Mutations in a minibinder against a bacterial Cu-Zn superoxide dismutase

The starting design is a 64-residue minibinder with three helices, modelled against a bacterial Cu-Zn superoxide dismutase. All structures and outcomes described here come from computational prediction of the binding interface, not from measurement.

Target sequence: MKYAVLGLIASVTATAALAATPTANLQINLKNSTGGSAGTVTLTEAPNGVLLRLEAKGLTPGWHGLHFHEKGDCSAAGFTSAGAHVHGKASVVHGLLNPNGNEAGDLPNLYVAADGTGTAELFSSYTSLSGAGARPALMDTDGSALVIHANPDDHKTQPIGGAGPRVACGVIPKG

Starting binder sequence: QKIGPEELKVIIKLIKEILKLANAKDLERSREFREEFKKSGKTKNSAYDFIEFLQKMLSSLKRR

Predicted starting complex, target first:
Amino acid sequence: MKYAVLGLIASVTATAALAATPTANLQINLKNSTGGSAGTVTLTEAPNGVLLRLEAKGLTPGWHGLHFHEKGDCSAAGFTSAGAHVHGKASVVHGLLNPNGNEAGDLPNLYVAADGTGTAELFSSYTSLSGAGARPALMDTDGSALVIHANPDDHKTQPIGGAGPRVACGVIPKG
Amino acid sequence: QKIGPEELKVIIKLIKEILKLANAKDLERSREFREEFKKSGKTKNSAYDFIEFLQKMLSSLKRR
Repeated sequence: MKYAVLGLIASVTATAALAATPTANLQINLKNSTGGSAGTVTLTEAPNGVLLRLEAKGLTPGWHGLHFHEKGDCSAAGFTSAGAHVHGKASVVHGLLNPNGNEAGDLPNLYVAADGTGTAELFSSYTSLSGAGARPALMDTDGSALVIHANPDDHKTQPIGGAGPRVACGVIPKG
Repeated sequence: QKIGPEELKVIIKLIKEILKLANAKDLERSREFREEFKKSGKTKNSAYDFIEFLQKMLSSLKRR
């Protein structure tokens, strides 16, 4: 004598809601050489780098080189207070297309439309905001700057790919 | 376009800071850029490249 007991086992699948890790992001203002606004940049910590959302304005039309600079100080004329590009080594070689390139602050060019605006997303695979993945931290003890140059970066030639003078600067604060 | 007095002041200041820290090997390493700047006709474009080179050199000297 066999009887089947249909036990309805209600499996309570407790879906543990994983708390989303807050995405670290930072919005900075760009200033031009006269102290006025040159737009904004939003920097977001990514698993393998830093994502930039640029909304630049008041720039000359065409391609512009831009780089992370090692000091969060846009106060000097010509933005010289921002220092050199972010680099991890004492011997610095510029260029995303340079086979010997080792400059962590290197970035793709920004295009600026005829009305003086540039909207883009760019990615840095060589930096972090706070040191993730052993990449240089932009928010270190003296911060960093995002600097836009007047001319295109050719991504190869020294010292800065022919990018020319600094025309906009935004402070990335220290951590 | 000729280099102006503002760019020259920045160059002189950077050279002075470098000379406080640099040894003979460091200065020989920089020779190509110094000679290129002397030969360039000292336009604003060449002055900006030289300023960027000098800032990189100064940053590297401070890190060691």

The binder lays helix 3 across a surface made mostly of target loops. Binder Y48 rests against target P165, while binder D49, E52, F53 and K56, along with F33 from helix 2, gather around target P159. Binder E52 forms a salt bridge with target R166, and K56 forms one with target E103. Binder Q55 hydrogen-bonds to R166 and the target's T80 backbone. Toward the C-terminus, binder S59 and R63 engage target E70 and H87, and binder S60 meets target A90. Each design below is made from the best one so far, called the baseline, and compared with it.

Design 1. Assuming the binder acquires V10->E + D49->N + E52->D, the complex is predicted to be more stable. In helix 1, E10 settles against target T80, which valine only grazed. In helix 3, N49 exchanges firm contact with target P159 for light contacts with P159, I160, G162 and G164. The shorter D52 gives up P159 but keeps target I160 and the salt bridge to R166. Elsewhere, binder N45 gains a hydrogen bond to target N151, Y48 reaches target G78, and R63 reaches target A90. A shorter acid and a neutral amide may fit this loop more closely, but no single mutation can be credited. All three enter the baseline.

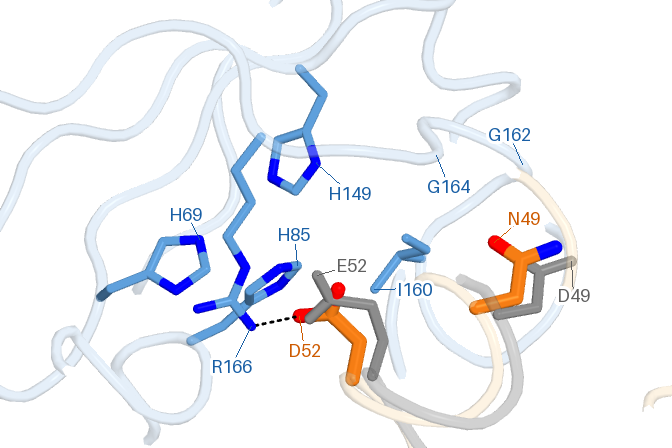
Binder E52->D and D49->N near target I160, G162, G164 and R166, with old side chains in gray, new ones in orange and target residues in blue. Here and below, any dashes link polar atoms that lie close in one sampled model; the text goes by what most predictions agree on, which may be fewer bonds.

Design 2. Were the binder to take on D52->F + K56->V + S60->M, the predicted result would be a large loss of binding. No reliable bound arrangement emerges. The hydrophobic replacements in helix 3 cannot reproduce the salt bridges from D52 to target R166 and from K56 to target E103, and methionine lacks the hydroxyl of S60, which bonded to the target's A90 backbone. Removing so much polar chemistry at once is a plausible cause. The baseline stays.

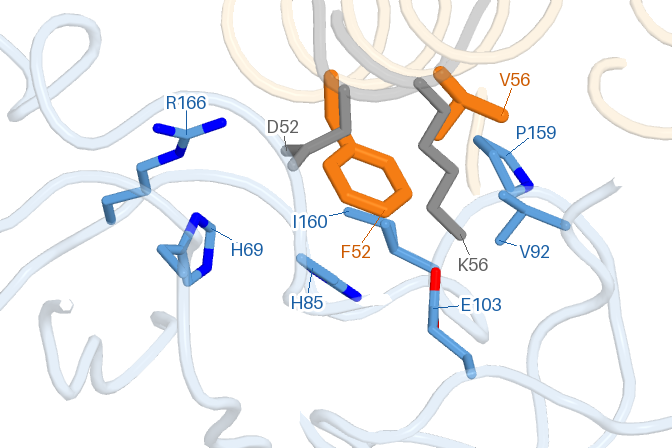
Binder D52->F and K56->V, laid onto the earlier design's pose, near target E103, P159, I160 and R166.

Design 3. Once Q55->E is introduced, the modelled interaction weakens sharply, and the binder cannot be placed with confidence. In the baseline, Q55 lies against target G83 and A84 and hydrogen-bonds to both the T80 backbone and R166. Glutamate is nearly the same shape and might seem a good partner for arginine, but it cannot donate a hydrogen bond to a backbone carbonyl. The site probably needs the neutral amide, which both donates and accepts. Q55 is retained.

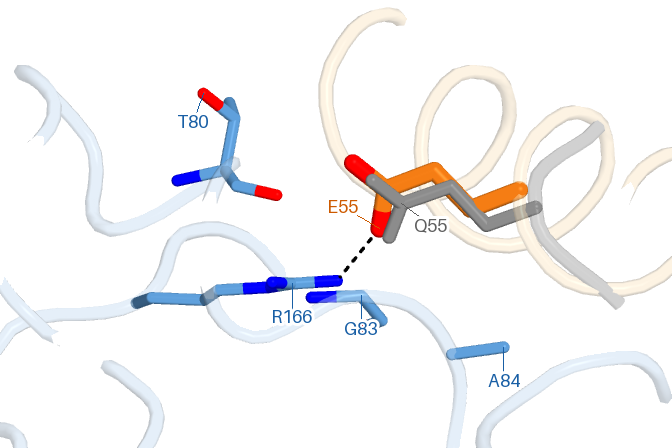
Binder Q55->E beside target T80, G83, A84 and R166.

Design 4. The K56->S variant is predicted to associate with the target more readily than the baseline does. Lysine contacted target V92, paired with E103 and hydrogen-bonded to the P159 backbone, whereas serine only brushes target A84 and V92. Binder N49 gains a hydrogen bond to the target's G164 backbone, and binder R63 loses one to the H87 backbone. The contacts lost at position 56 do not explain an improvement, although a small side chain may let helix 3 seat better. S56 joins the baseline.

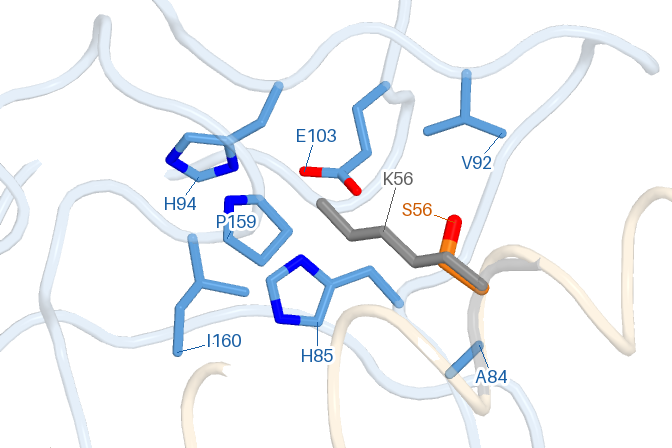
Binder K56->S among target A84, V92, E103 and P159.

Design 5. With E10->K + Y48->F, the complex is expected to be far less stable. K10 still touches target T80, though its charge is reversed. F48, in helix 3, remains against target G164 and P165 but no longer reaches G78. The tyrosine hydroxyl may matter for spanning these two target loops, but the charge reversal could also be responsible. Neither mutation is kept.

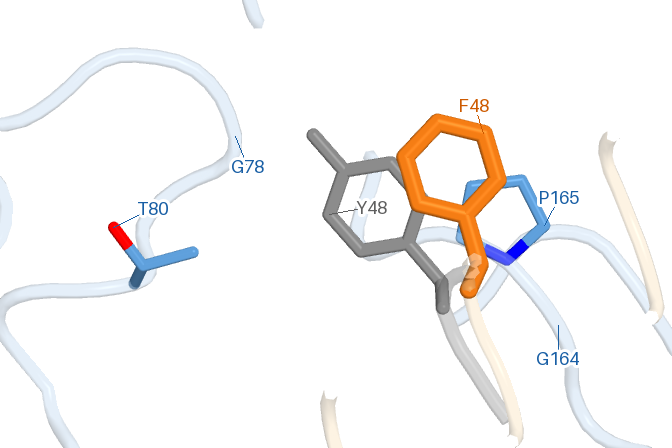
Binder Y48->F near target G78, T80, G164 and P165.

Design 6. Adopting Y48->A + F53->M would bring a large predicted loss of binding. A48 keeps target G164 and P165 but loses G78, while M53 touches target P159 as phenylalanine did. Binder N45 trades its hydrogen bond to target N151 for contact with P165, and binder N49 leaves target I160. Removing the ring at 48 may unsettle this end of helix 3, though the effect is not separated from that of M53. The baseline is unchanged.

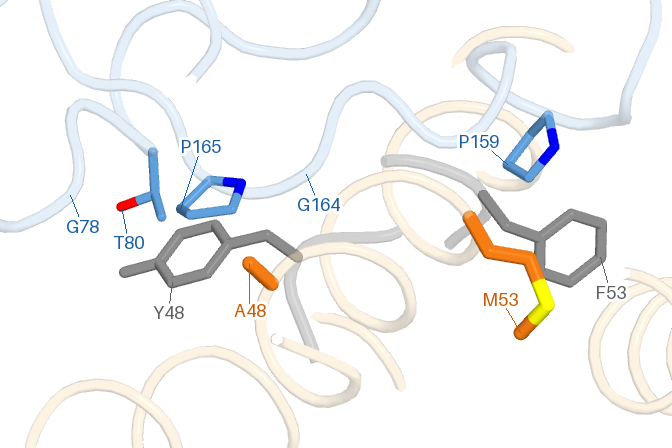
Binder Y48->A and F53->M with target G78, P159, G164 and P165.

Design 7. Once F53->A + R63->K is introduced, the predicted interaction strengthens. Both helix 3 positions keep their partners, with A53 against target P159 and K63 against target H87. Binder S59 gains close contact with H87, and binder F33 loses contact with target Q158. A methyl group appears sufficient beside P159, and reduced bulk may allow a closer fit, but either mutation could account for the gain. Both are carried forward.

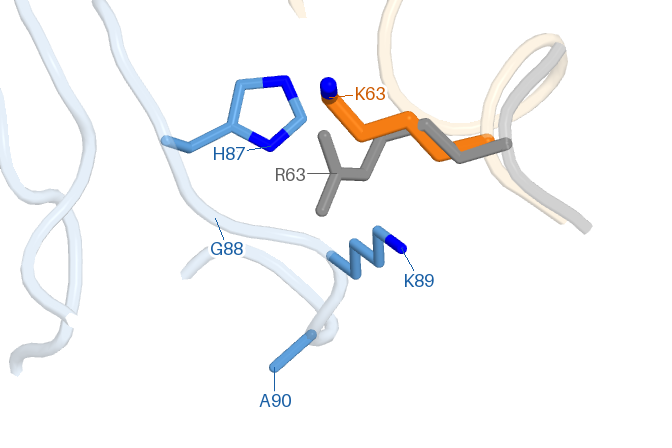
Binder R63->K beside target H87, G88, K89 and A90.

Design 8. The E6->A + F33->W + S60->I variant is predicted to associate much less readily than the baseline. Position 6, in helix 1, makes no lasting contact with the target in either form. W33 has only a marginal hold on target P159. I60 presses against target H87, A90, S91 and V92, where serine only skimmed H87 and V92, and binder K63 gains a salt bridge to target E70. The added contacts bring no net benefit, perhaps because the branched isoleucine crowds the loop. The mutations are discarded.

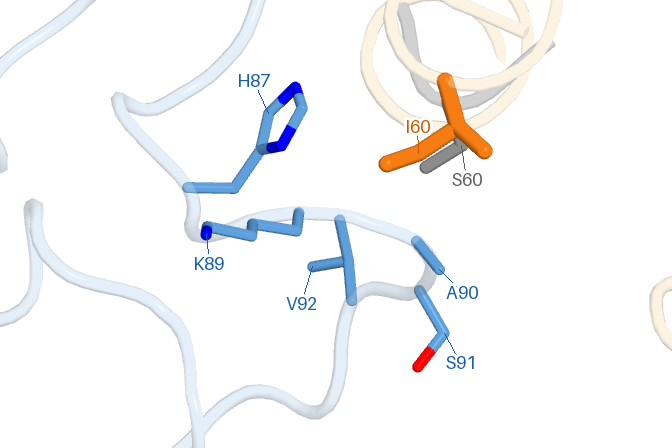
Binder S60->I near target H87, A90, S91 and V92.

Design 9. Assuming the binder acquires A24->P, the modelled complex is less stable. This helix 2 position lies off the interface before and after. Binder F33 nevertheless loses target P159, while K63 gains a hydrogen bond to the target's H87 backbone. Proline restricts the backbone and lacks an amide hydrogen, so it may disturb how helix 2 is positioned. A24 stays.

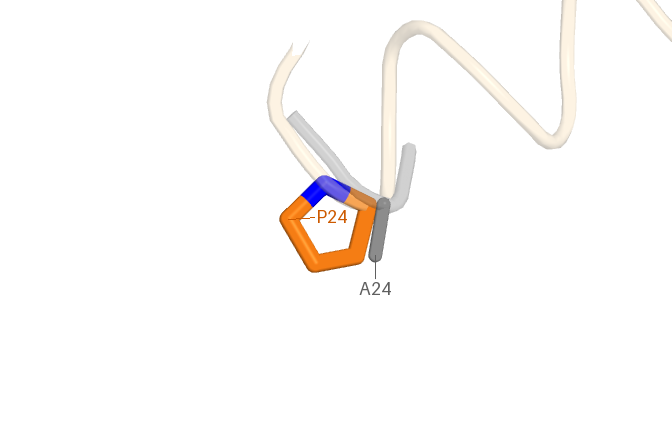
Binder A24->P, with no target residue close enough to be drawn.

Design 10. Were the binder to take on F33->W + R34->L, predicted binding would be essentially unchanged. In helix 2, tryptophan lies against target P159 as phenylalanine did, and neither residue at 34 engages the target. Either aromatic ring seems able to cover the proline. The baseline stands.

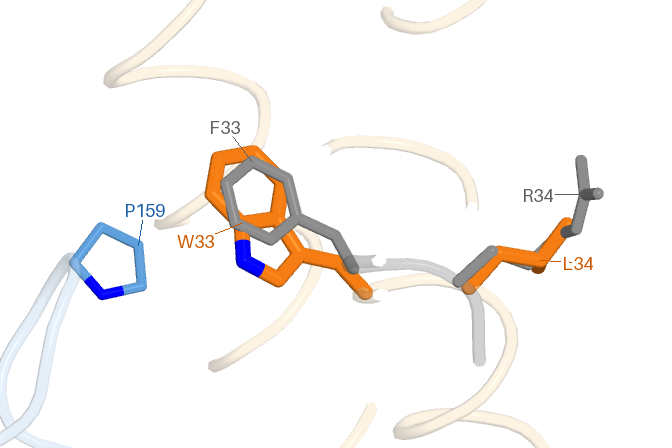
Binder F33->W and R34->L, shown with target P159.

Design 11. With Y48->R + K63->N, the computed interaction weakens greatly, and no dependable binding pose is found. The tyrosine that spanned target G78, G164 and P165 becomes a flexible cation not far from target R166. At the other end of helix 3, the lysine against target H87 becomes a short amide. Loss of the ring and charge repulsion are possible causes, but N63 may contribute. Neither mutation is retained.

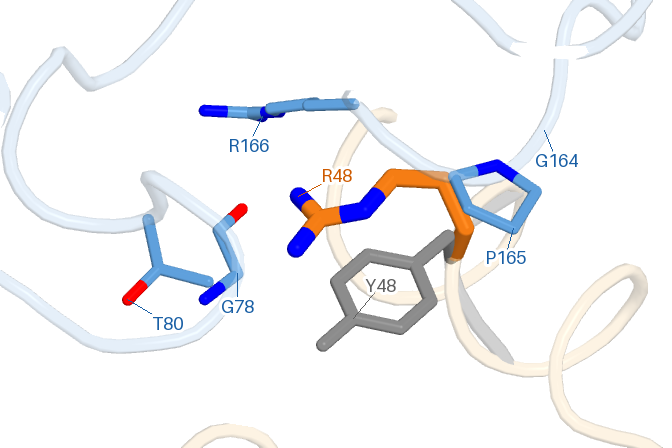
Binder Y48->R, laid onto the earlier design's pose, near target G78, G164, P165 and R166.

Design 12. The variant carrying F33->W alone is expected to associate about as readily as the baseline. Contact with target P159 is preserved, and the larger ring adds no new partner. This suggests that the loss in design 8 arises from S60->I, E6->A or the combination, rather than from tryptophan by itself. F33 remains in the baseline.

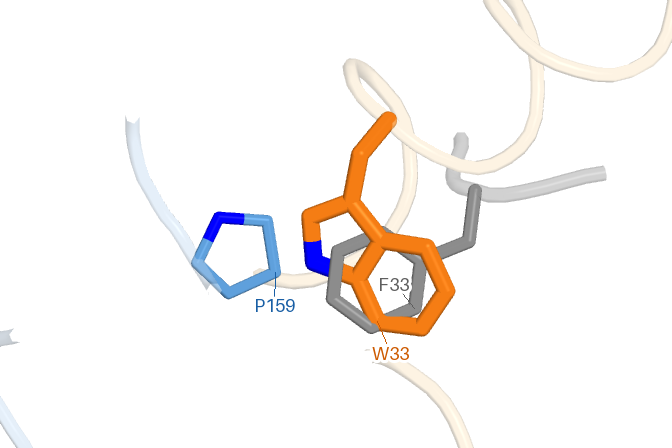
Binder F33->W next to target P159.

Design 13. Given N45->L + I51->V + Q55->E, the complex is predicted to be much less stable. The model yields no trustworthy placement of the binder. Leucine cannot make the hydrogen bond from N45 to target N151, and valine shortens a side chain that only grazed target T80 and R166. Because Q55->E alone produces a similar result in design 3, little can be inferred about the other two helix 3 mutations. The baseline is kept.

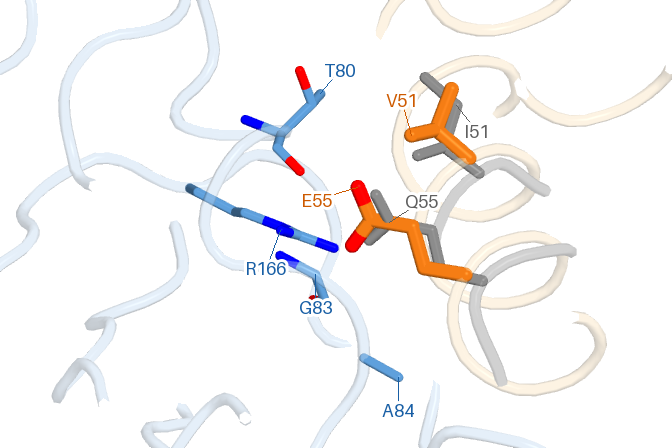
Binder Q55->E and I51->V, laid onto the earlier design's pose, near target T80, G83, A84 and R166.

Design 14. Taking on E10->A + Y48->H + D52->Y would cause a large loss of modelled binding. A10 still meets target T80, while H48 keeps target G164 and P165 but loses G78. Y52 contacts target A84, H85, P159 and I160 and hydrogen-bonds to H85 and E103, but the salt bridge to R166 is gone. The binder shifts, with its K44 reaching target P165, N49 moving from target I160 and G162 to P159, and F33 leaving P159. A bulky residue at 52 may win local contacts while displacing the helix. None of these mutations is kept.

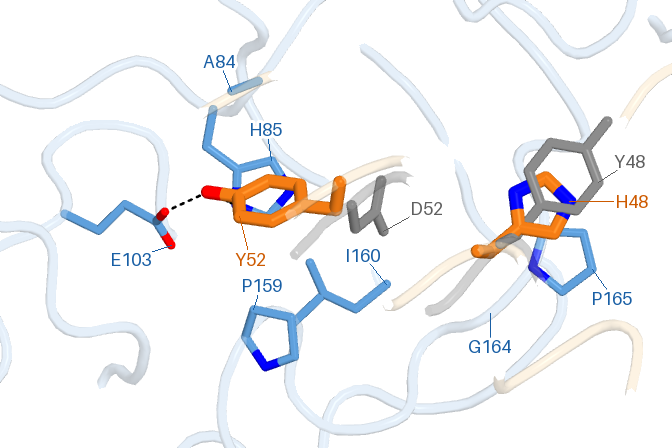
Binder D52->Y and Y48->H among target H85, E103, P159, I160 and P165.

Design 15. Once E10->G + Y48->Q + N49->D is introduced, the predicted interaction weakens. G10 loses target T80, and Q48 gains target I160 but loses G78. D49 touches target P159, giving up I160, G162 and the hydrogen bond to the G164 backbone, plausibly because aspartate cannot donate one. Binder F33 and A53 also lose P159, and binder S59 sits less closely against target H87. The losses are too widespread to assign to one mutation. The baseline holds.

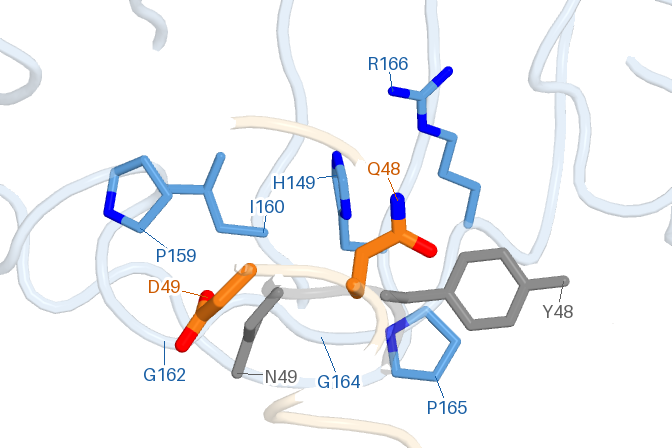
Binder Y48->Q and N49->D near target P159, I160, G162, G164 and P165.

Design 16. The Q55->N + S59->R variant is predicted to associate far less readily than the baseline, and its position on the target is unresolved. Asparagine keeps the amide but may be too short to bridge the target's T80 backbone and R166. Arginine could in principle pair with target E70, yet it is much larger than the serine that hydrogen-bonds to E70 and H87. Either mismatch in helix 3 could be the cause. Both mutations are dropped.

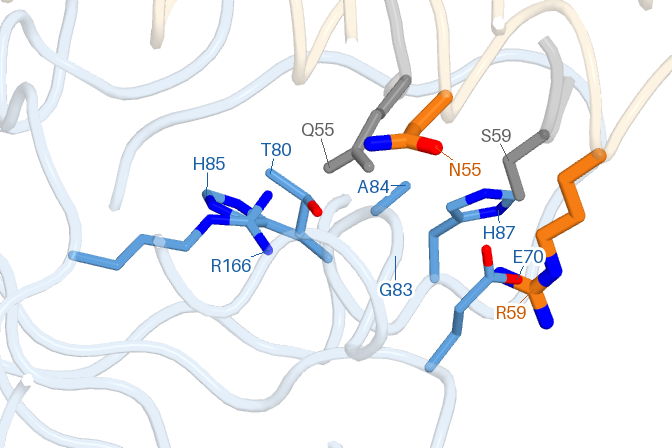
Binder S59->R and Q55->N with target E70, T80, H87 and R166.

Design 17. Assuming the binder acquires S30->V, the computed complex is far less stable. Neither residue at this helix 2 position holds a contact with the target. Binder F33, one turn away, loses target P159, and binder K63 gains a hydrogen bond to target H87. These changes hardly explain so large an effect, although the branched valine may alter how the binder's helices fit together. S30 is retained.

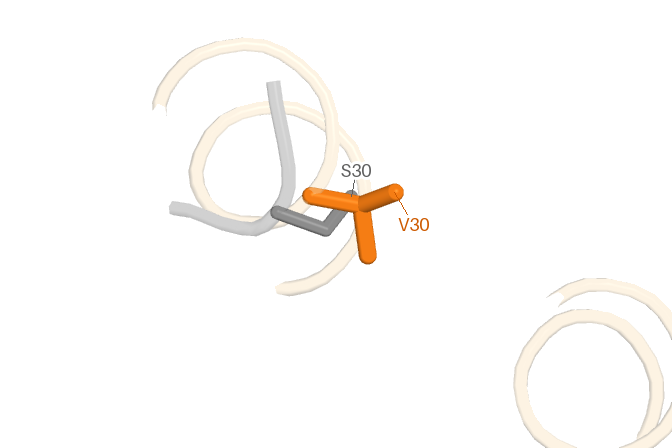
Binder S30->V, with no target residue near enough to appear.

Design 18. Were the binder to take on L61->I, predicted binding would stay about the same. Neither side chain at this helix 3 position makes a persistent target contact, and the swap preserves size and hydrophobicity. The baseline keeps L61.

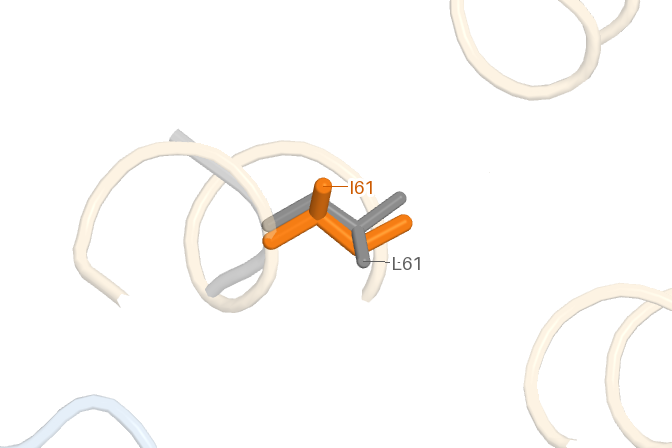
Binder L61->I, with no target residue within drawing range.

The best design overall is design 7, which carries V10->E + D49->N + E52->D + F53->A + K56->S + R63->K. Its interface is modelled with confidence, and it is predicted to bind far better than the starting design.

Final binder sequence: QKIGPEELKEIIKLIKEILKLANAKDLERSREFREEFKKSGKTKNSAYNFIDALQSMLSSLKKR

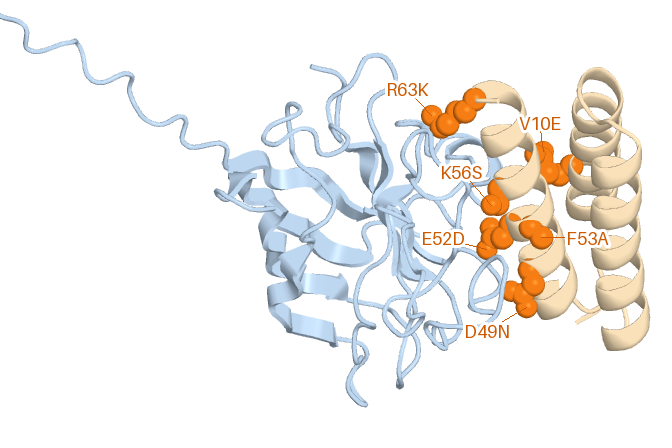
The whole final complex, with the target in pale blue, the binder in pale orange and side chains that differ from the start as orange spheres.

Against this target, the predictions favor a helix 3 with compact, mostly polar side chains that meet the target's loops and their exposed backbone. The clearest preference is at binder position 55, for a glutamine bridging the target's T80 backbone and R166. Around it, the favored design has a short acid at 52 paired with R166, asparagines at 45 and 49 bonding to target N151 and the G164 backbone, and a serine at 59 bonding to target E70 and H87. Tyrosine at 48 spans target G78, G164 and P165, and every design that replaces it fares worse, although each also carries other mutations.

Serine is favored over lysine at binder position 56, and alanine suffices at 53. Phenylalanine or tryptophan at 33 covers target P159, while binder E10 and K63 rest against target T80 and H87 at the edges. Binder K62 remains close to the like-charged target K71, and no design tests that pairing.

The predictions disfavor an acid at binder position 55 and, less conclusively, bulky residues at 52, 59 and 60, even where they add contacts. They also disfavor proline at 24 and valine at 30, which lie away from the target but may affect how the binder holds its shape.